# Nanobody design review: a VbhA domain protein from Corynebacterium auriscanis

Target, an antitoxin VbhA domain-containing protein (possibly one domain of it): MLTDREVYRWLDGRIPASVDRTSALNDLDADEDEEAVMSLVAEAFEEGELSLEIVETLKREYPESGYPLESIEWYERQIIENSFEK

Starting nanobody: EVQLVESGGGLVQPGGSLRLSCAASGRIFNTIIMGWYRQAPGKGRELVAGIIVIFGSTGYADSVKGRFTISRDNAKNTLYLQMNSLRPEDTAVYYCAFAQGDDPYNTKDAEVYWGQGTLVTVSS

Co-folded model of the target and the binder:
């Protein structure tokens, strides 16, 4: 199991530099590493850069019921719904 | 290029069960996500259940959790929806949809194919 900071670093390496990191970096500066991960997830999702591979990896790193797993599962459902939009 | 044909709809009493099938034909490799949608009269189309092929992960709308089960048969390229404990509000035309693309992990550039729909009516 990775620490929250290690998860952030992994995630940061998987999404394009164009995704806005402002909120995530503010969370890191406040030592709120889990929130930094979830802020970056939110921004990646909004830009269409949250992949199914990222979601599956996050579910493995955050396996306990409740937050953040429930949020990650919500993003998964949104990706499914969005793939069928035109 | 891909053709989807739903079957299994019909008239059923409240509390009853139906099993929907979606047969895929044509160029049906590289499927990323399979899903069932429904559209009730006068309403928009809503996702009922979906499956992410590479992980086997399933997701359900809150209104059908515990009552509906999505499944697939890899060998026959067939998607199923088992619908139990049916209620009048489940009355709708049910559509299957496949998202296909070259990247099994990413739907960004996926092409979406829809079936013609099958009517499910739940009434006394």
């Amino acid at each position: 199991m990775l620490t929250d900071r290690e998860v952030y670093r992994w995630l940061d390496g998987r999404i394009p530099a164009s995704v806005d990191r402002t909120s995530a970096l503010n969370d890191l500066d406040a030592d709120e590493d889990e929130e930094a991960v979830m802020s970056l997830v939110a921004e990646a999702f909004e830009e269409g850069e949250l992949s199914l591979e990222i979601v599956e990896t996050l579910k493995r790193e955050y396996p306990e019921s409740g937050y953040p797993l429930e949020s990650i599962e919500w993003y998964e459902r949104q990706i499914i719904e969005n793939s069928f939009e035109k | 290029e891909v053709q989807l044909v739903e079957s299994g709809g019909g008239l059923v009493q409240p509390g009853g069960s139906l099993r929907l099938s979606c047969a895929a034909s044509g160029r049906i490799f590289n499927t990323i996500i399979m899903g069932w949608y429904r559209q009730a009269p006068g309403k928009g189309r809503e996702l009922v259940a979906g499956i992410i092929v590479i992980f086997g992960s399933t997701g359900y709308a809150d209104s059908v959790k515990g009552r509906f089960t999505i499944s697939r048969d890899n060998a026959k390229n067939t998607l199923y929806l088992q619908m139990n404990s049916l209620r009048p509000e489940d009355t709708a035309v049910y559509y299957c949809a496949f998202a296909q693309g070259d990247d099994p992990y990413n739907t960004k550039d996926a092409e979406v194919y829809w079936g013609q729909g099958t009517l499910v009516t739940v009434s006394s």

The site is mostly helical, with the target's hydrophobic Leu52, Ile80 and Phe84 set among the acidic Glu49, Glu53, Glu56 and Glu76. At the start, binder Ile33, Tyr37, Ala97, Ala99, Val112 and Trp114 surround target Phe84, while binder Ile33, Leu47 and Ile52 cover target Ile80. Binder Phe55 and Tyr105 meet target Leu52 and Glu53, and binder Lys108 pairs with target Glu49.

All structures and changes in binding here are computed predictions, not measurements. Each round alters the working design, meaning the best one so far.

## Round 1: I33V/A99P

With I33V/A99P, predicted binding is weaker, and the starting design stays. Binder Ile33 in CDR1 lies against target Ile80 and Phe84, and binder Ala99 in CDR3 also touches that ring. Shortening one side chain and constraining the backbone at the other may disturb this packing, but the variant cannot be placed reliably.

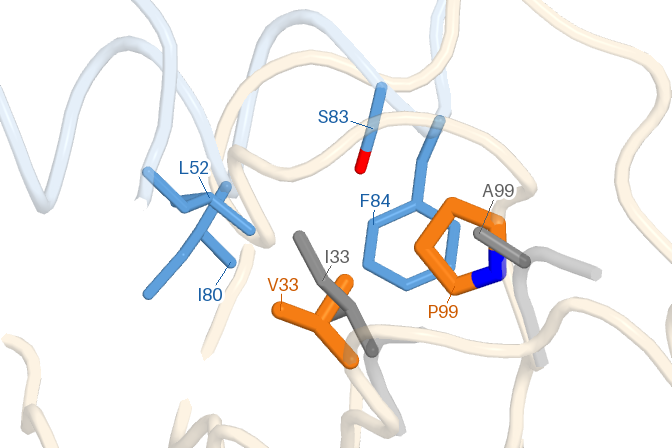
I33V/A99P laid onto the earlier design's pose, with old side chains in gray, new ones in orange, and target Leu52, Ile80, Ser83 and Phe84 in blue. Only one of the repeated predictions is pictured each time, with dashes for its possible hydrogen bonds; the text counts only contacts that most of the models share.

## Round 2: I52M/K108Y

I52M/K108Y ranks lower and is dropped. Binder Ile52 in CDR2 contacts target Leu52, Glu76 and Ile80, and binder Lys108 in CDR3 forms a salt bridge with target Glu49. Tyrosine cannot supply that charge, though without a dependable model the methionine could equally be responsible.

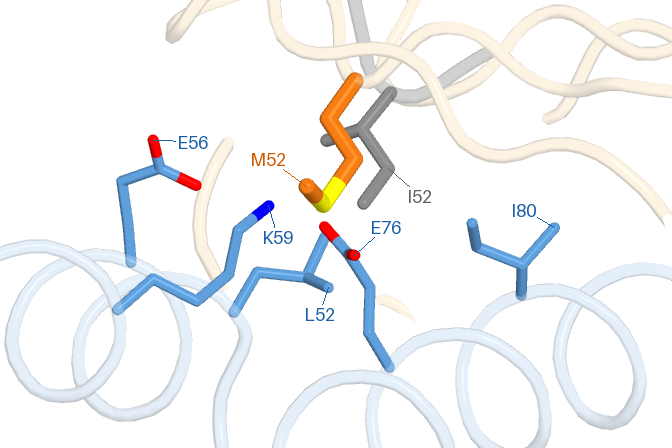
I52M beside target Leu52, Glu56, Lys59, Glu76 and Ile80.

## Round 3: F55W/Y105W

F55W/Y105W leaves predicted binding about the same and is not adopted. Binder Phe55 in CDR2 rests on target Leu52, Glu53 and Glu56. Binder Tyr105 in CDR3 touches target Glu53 and shares a backbone hydrogen bond with target Leu52. The larger rings bring no net benefit, and where they settle is uncertain.

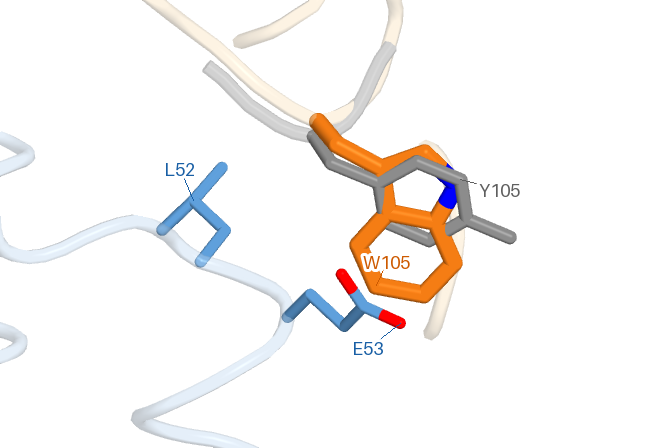
Y105W with target Leu52 and Glu53.

## Round 4: Y105F/V112I

The pair Y105F/V112I ranks level with the working design, which is kept. Binder Phe105 retains the backbone bond to target Leu52 and the contact with Glu53, while binder Ile112 in CDR3 meets target Phe84 as valine does. In this arrangement the tyrosine hydroxyl appears dispensable, and the slightly larger isoleucine seems to fit.

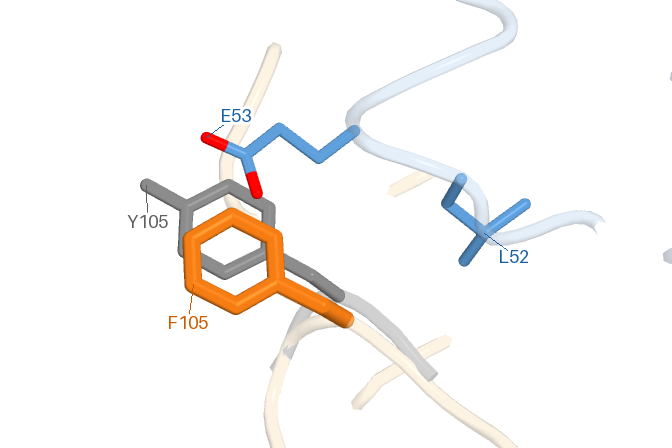
Y105F next to target Leu52 and Glu53.

## Round 5: Y105K

Y105K makes no clear difference to the ranking, so tyrosine remains. A lysine in the binder might be expected to attract target Glu53, which the tyrosine touches, but the model is too uncertain to show such a pairing. The result suggests that this design depends little on the ring.

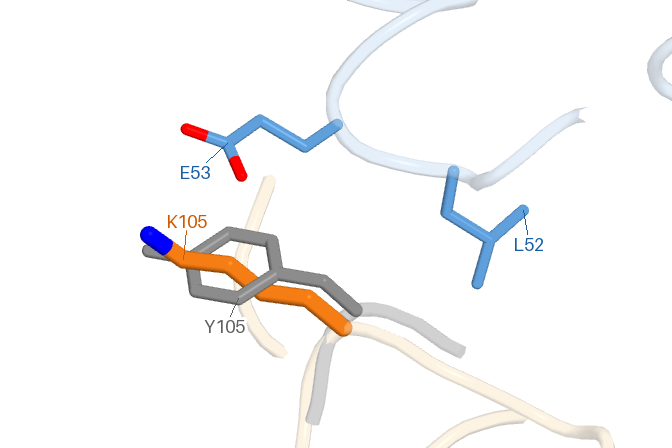
Y105K near target Leu52 and Glu53.

## Round 6: I52V/K108R

With I52V/K108R, predicted binding is stronger, and both replacements enter the working design. Binder Val52 keeps its contacts with target Leu52 and Ile80 but leaves Glu76, which now forms a hydrogen bond with binder Ser57. Binder Arg108 preserves the salt bridge to target Glu49 and adds hydrogen bonds, involving backbone atoms, with target Gly48 and Lys86.

Valine may make room for a polar partner beside the glutamate, and arginine offers more hydrogen-bond donors than lysine. Their contributions cannot be separated.

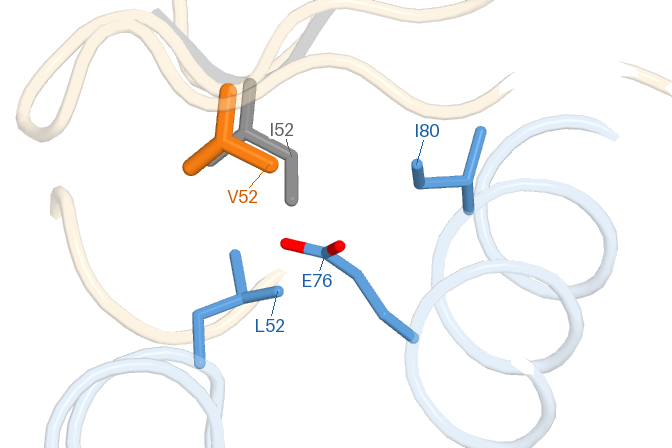
I52V among target Leu52, Glu76 and Ile80.

## Round 7: Y105W/R108H

Y105W/R108H is inferior by the score and is set aside. Histidine is shorter than arginine and mostly neutral, so it probably cannot maintain binder Arg108's links to target Gly48 and Glu49. The new contacts are unresolved, and the bulkier ring near target Glu53 may also contribute.

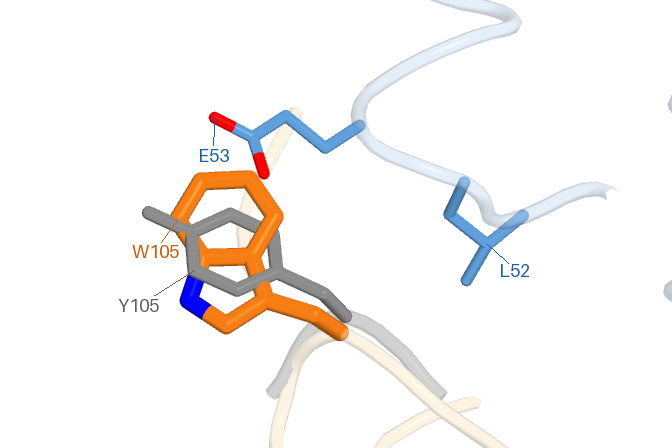
Y105W alongside target Leu52 and Glu53.

## Round 8: G50S

The single replacement G50S ranks far higher and is carried forward. Binder Gly50 in CDR2 has no consistent contact, whereas serine reaches target Ile80. The framework engages further too: binder Tyr37 forms a hydrogen bond with target Glu85, and binder Leu47 gains packing and a backbone hydrogen bond with target Arg77. The bond from binder Ser57 to target Glu76 is lost. A small side chain plausibly fills a gap and helps seat the neighbouring framework.

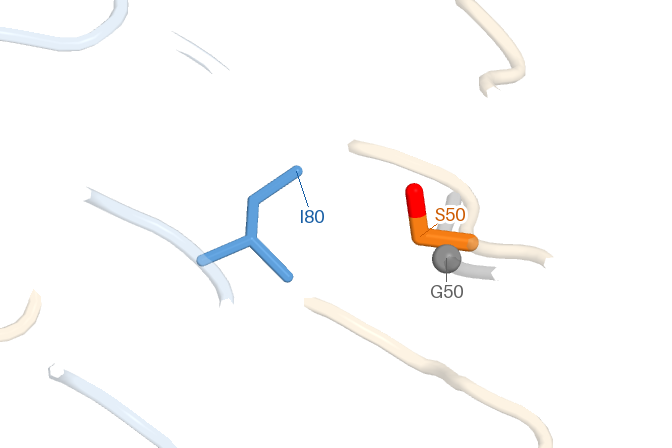
G50S with target Ile80.

## Round 9: Y105M/T107V

Predicted binding is essentially unchanged by Y105M/T107V, and neither replacement is retained. Binder Met105 still touches target Glu53 but lacks the backbone bond to Leu52. Binder Val107, also in CDR3, stays against target Ser83 without threonine's hydrogen bond, and binder Arg108 loses its salt bridge to target Glu49. The contacts do not explain why these losses cost so little.

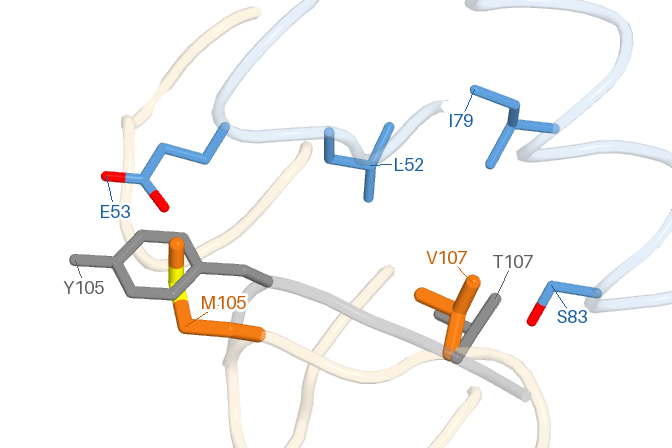
Y105M/T107V with target Leu52, Glu53, Ile79 and Ser83.

## Round 10: S57G

S57G ranks lower, so serine stays. Binder Ser57 in CDR2 only grazes target Glu56, Lys59 and Glu76, and glycine makes no lasting contact. The salt bridge between binder Arg108 and target Glu49 also goes, but round 9 tolerates that loss. Greater flexibility in CDR2 is one possible cause.

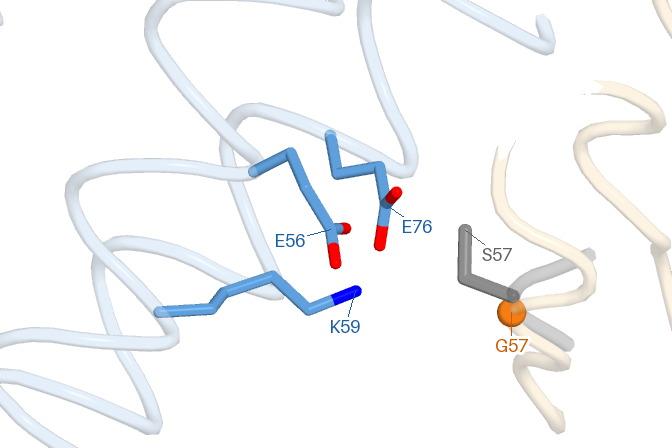
S57G near target Glu56, Lys59 and Glu76.

## Round 11: F55K/V112N

F55K/V112N makes predicted binding much weaker and is discarded. In the working design, binder Phe55 lies on target Glu53 and Glu56, and binder Val112 on target Phe84. Both replacements exchange hydrophobic surface for polar groups, and any attraction of lysine to the glutamates apparently fails to compensate. No trustworthy structure is available to check this.

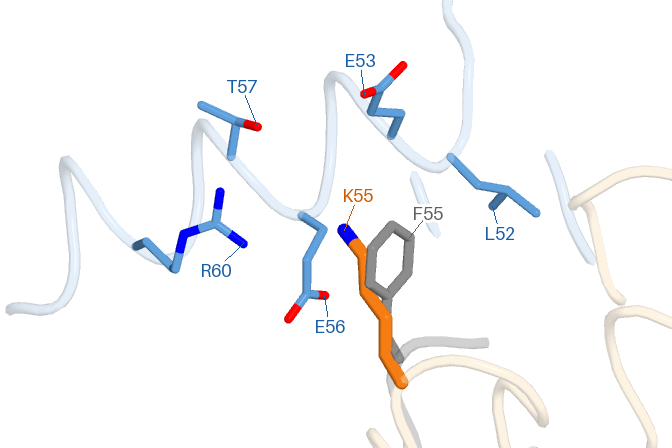
F55K laid onto the earlier design's pose, with target Leu52, Glu53, Glu56, Thr57 and Arg60.

## Round 12: S50N/S57E

By the score, S50N/S57E is far inferior, and both serines remain. Binder Asn50 still meets target Ile80. Binder Glu57 gains a salt bridge with target Lys59 but sits close to the like charges of Glu56 and Glu76. Binder Tyr37, Val52 and Arg108 lose links to target Glu85, Leu52 and Gly48, respectively. Charge repulsion and crowding by the asparagine are both plausible causes.

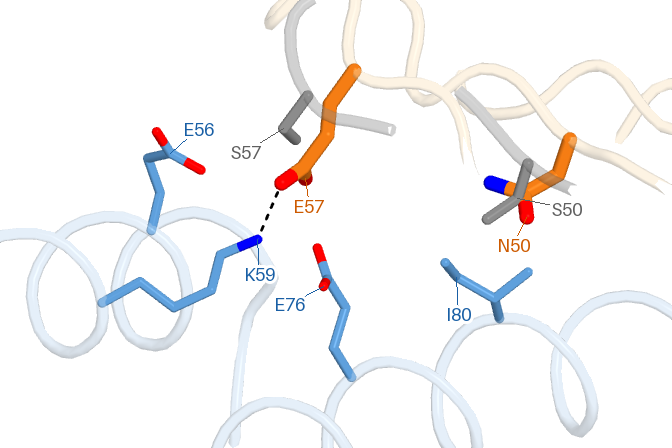
S50N/S57E with target Glu56, Lys59, Glu76 and Ile80.

## Round 13: A97F/Y105H

A97F/Y105H ranks lower and is not kept. Binder His105 reproduces tyrosine's contacts, while binder Phe97 in CDR3 extends beyond target Phe84 to Ile80. New contacts include a salt bridge from binder Lys65 to target Glu73. However, binder Ile33 leaves target Phe84, and the framework hydrogen bonds to target Arg77 and Glu85 disappear. The added ring may displace its neighbours, although it is not tested alone.

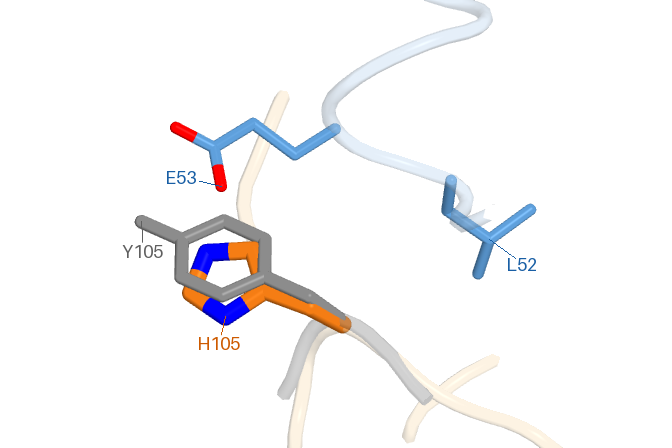
Y105H beside target Leu52 and Glu53.

## Round 14: V112F

Predicted binding is far weaker with V112F, so valine is retained. Binder Phe112 touches target Ser83 as well as Phe84, and binder Leu47 and Lys65 gain polar links to target Glu81 and Glu73. Yet binder Tyr37 loses its hydrogen bond to target Glu85. Since isoleucine is tolerated in round 4, the ring probably exceeds the available space and shifts the interface.

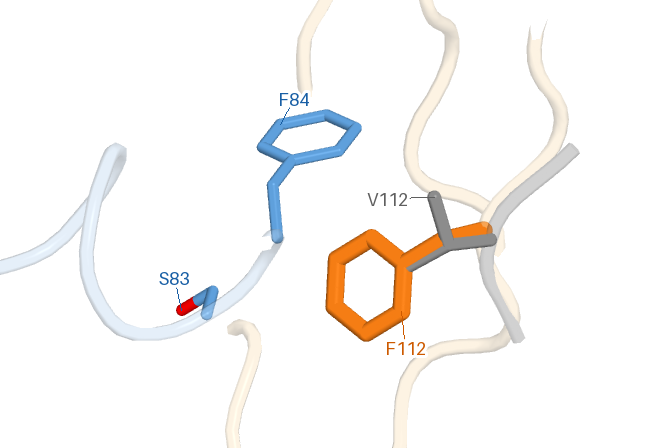
V112F with target Ser83 and Phe84.

## Round 15: F55M/G56N

F55M/G56N is superior by the score and becomes the working design. Binder Met55 contacts target Leu52 and Glu56, where phenylalanine meets Glu53 and Glu56. Binder Asn56, like the glycine before it, has no regular partner on the target.

Nearby, binder Val52 gains packing against target Ile80, and binder Ser57 forms hydrogen bonds with target Lys59 and Glu76. Binder Tyr105 gives up its backbone bond to target Leu52, and binder Thr107 its bond to target Ser83. Flexible methionine may fit the leucine better, or asparagine may reshape CDR2; the gain belongs to the pair.

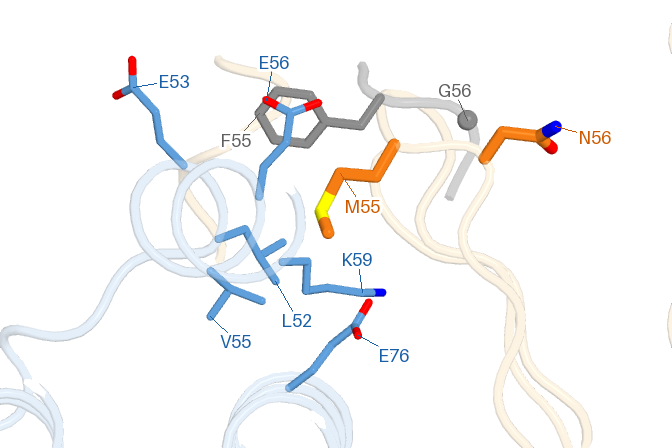
F55M/G56N with target Leu52, Glu53, Val55, Glu56, Lys59 and Glu76.

## Round 16: Y105F

Y105F ranks far lower and is rejected. In the current working design, binder Tyr105 lies across target Leu52, Glu53 and Glu56 and forms a hydrogen bond with Glu56. Phenylalanine keeps the packing but loses that bond. Binder Met55 also parts from target Leu52, and binder Thr107 from target Ile79.

The same replacement is part of a neutral pair in round 4, when the hydrogen bond runs through the backbone. The hydroxyl seems to matter once it has a partner.

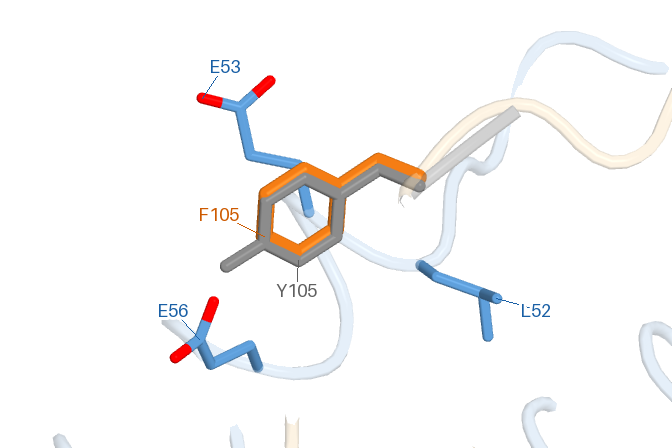
Y105F with target Leu52, Glu53 and Glu56.

## Round 17: S50K

With S50K, predicted binding is much weaker, and serine stays. Binder Ser50 sits against target Ile80, where a long, charged side chain would probably lack both room and water. This remains an inference, because the variant has no reliable placement.

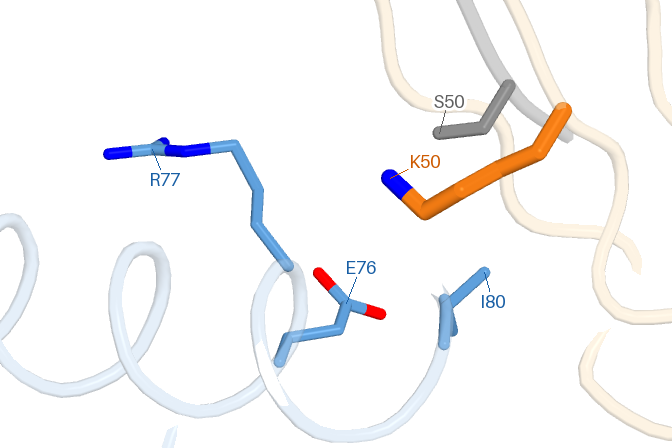
S50K near target Glu76, Arg77 and Ile80.

## Round 18: I33L/M55E

I33L/M55E is inferior by the score and goes no further. Binder Leu33 preserves the contacts with target Ile80 and Phe84. Binder Glu55 forms a salt bridge with target Arg60, but leaves Leu52 and brings negative charge against Glu56. Binder Thr107 gains a backbone bond to target Ser83, while binder Ser57 and Tyr105 lose their hydrogen bonds to target Glu76 and Glu56. Repulsion and lost packing may outweigh the gains.

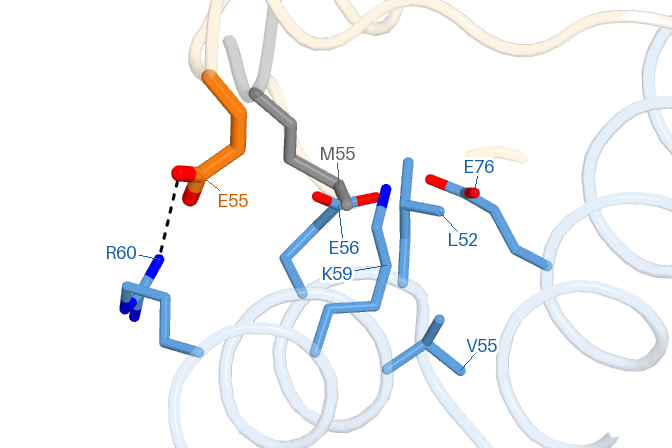
M55E with target Leu52, Val55, Glu56, Lys59, Arg60 and Glu76.

## Round 19: M55F/Y105K

M55F/Y105K ranks lower, leaving the working design in place. Binder Phe55 adds target Glu53 to methionine's contacts. Binder Lys105 forms a salt bridge with that glutamate but loses tyrosine's packing and its bond to target Glu56. Binder Thr107 trades contact with target Leu52 and Ile79 for a hydrogen bond to Ser83, and binder Ser57 loses its bond to target Glu76. The charge pair seems a poor substitute for this network.

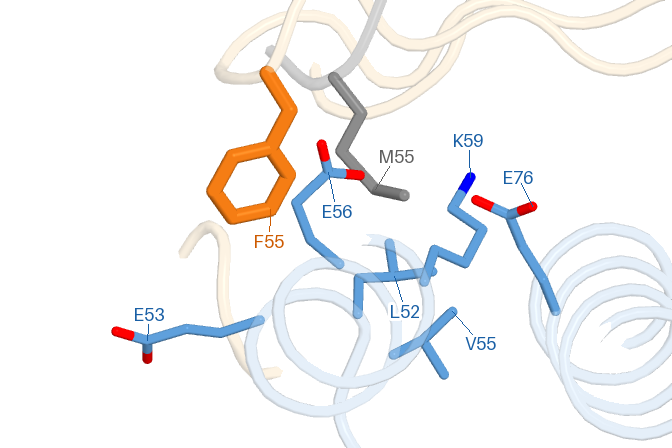
M55F with target Leu52, Glu53, Val55, Glu56, Lys59 and Glu76.

## The final design

The best design is the one from round 15, which carries G50S/I52V/F55M/G56N/K108R. It ranks far higher than the start, and its interface is predicted with confidence.

Final sequence: EVQLVESGGGLVQPGGSLRLSCAASGRIFNTIIMGWYRQAPGKGRELVASIVVIMNSTGYADSVKGRFTISRDNAKNTLYLQMNSLRPEDTAVYYCAFAQGDDPYNTRDAEVYWGQGTLVTVSS

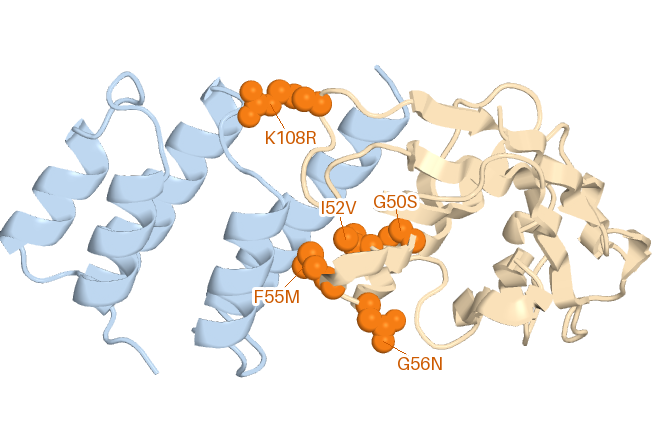
The whole final complex, with the target in pale blue, the binder in pale orange and side chains that differ from the start as orange spheres.

## What this target wants from a binder

The predictions favor a close hydrophobic fit around target Phe84, supplied by binder Ile33, Tyr37, Ala97, Ala99, Val112 and Trp114. Over target Ile80, they favor binder Leu47, Val52 and a small side chain at position 50, where serine gives the only gain traceable to a single replacement. Framework hydrogen bonds to target Arg77 and Glu85 accompany that gain.

Around target Leu52 and its charged neighbours, the preferred combination is binder Met55 with Asn56, a neutral hydrogen-bonding Ser57, and Tyr105, whose hydroxyl appears important once it reaches target Glu56. Binder Thr107 adds packing against target Leu52, Ile79 and Ser83, and binder Arg108 offers a long, positive side chain to target Glu49.

The predictions argue against lysine at binder position 50, glycine at 57, phenylalanine at 112 and, in the final setting, phenylalanine at 105. Paired replacements also caution against acids at binder positions 55 and 57, bulk at 97, a polar residue at 112 and loss of the charge at 108. Several variants gain a salt bridge and still rank lower, so the predictions favor preserving the existing packing and hydrogen bonds over adding a charge pair.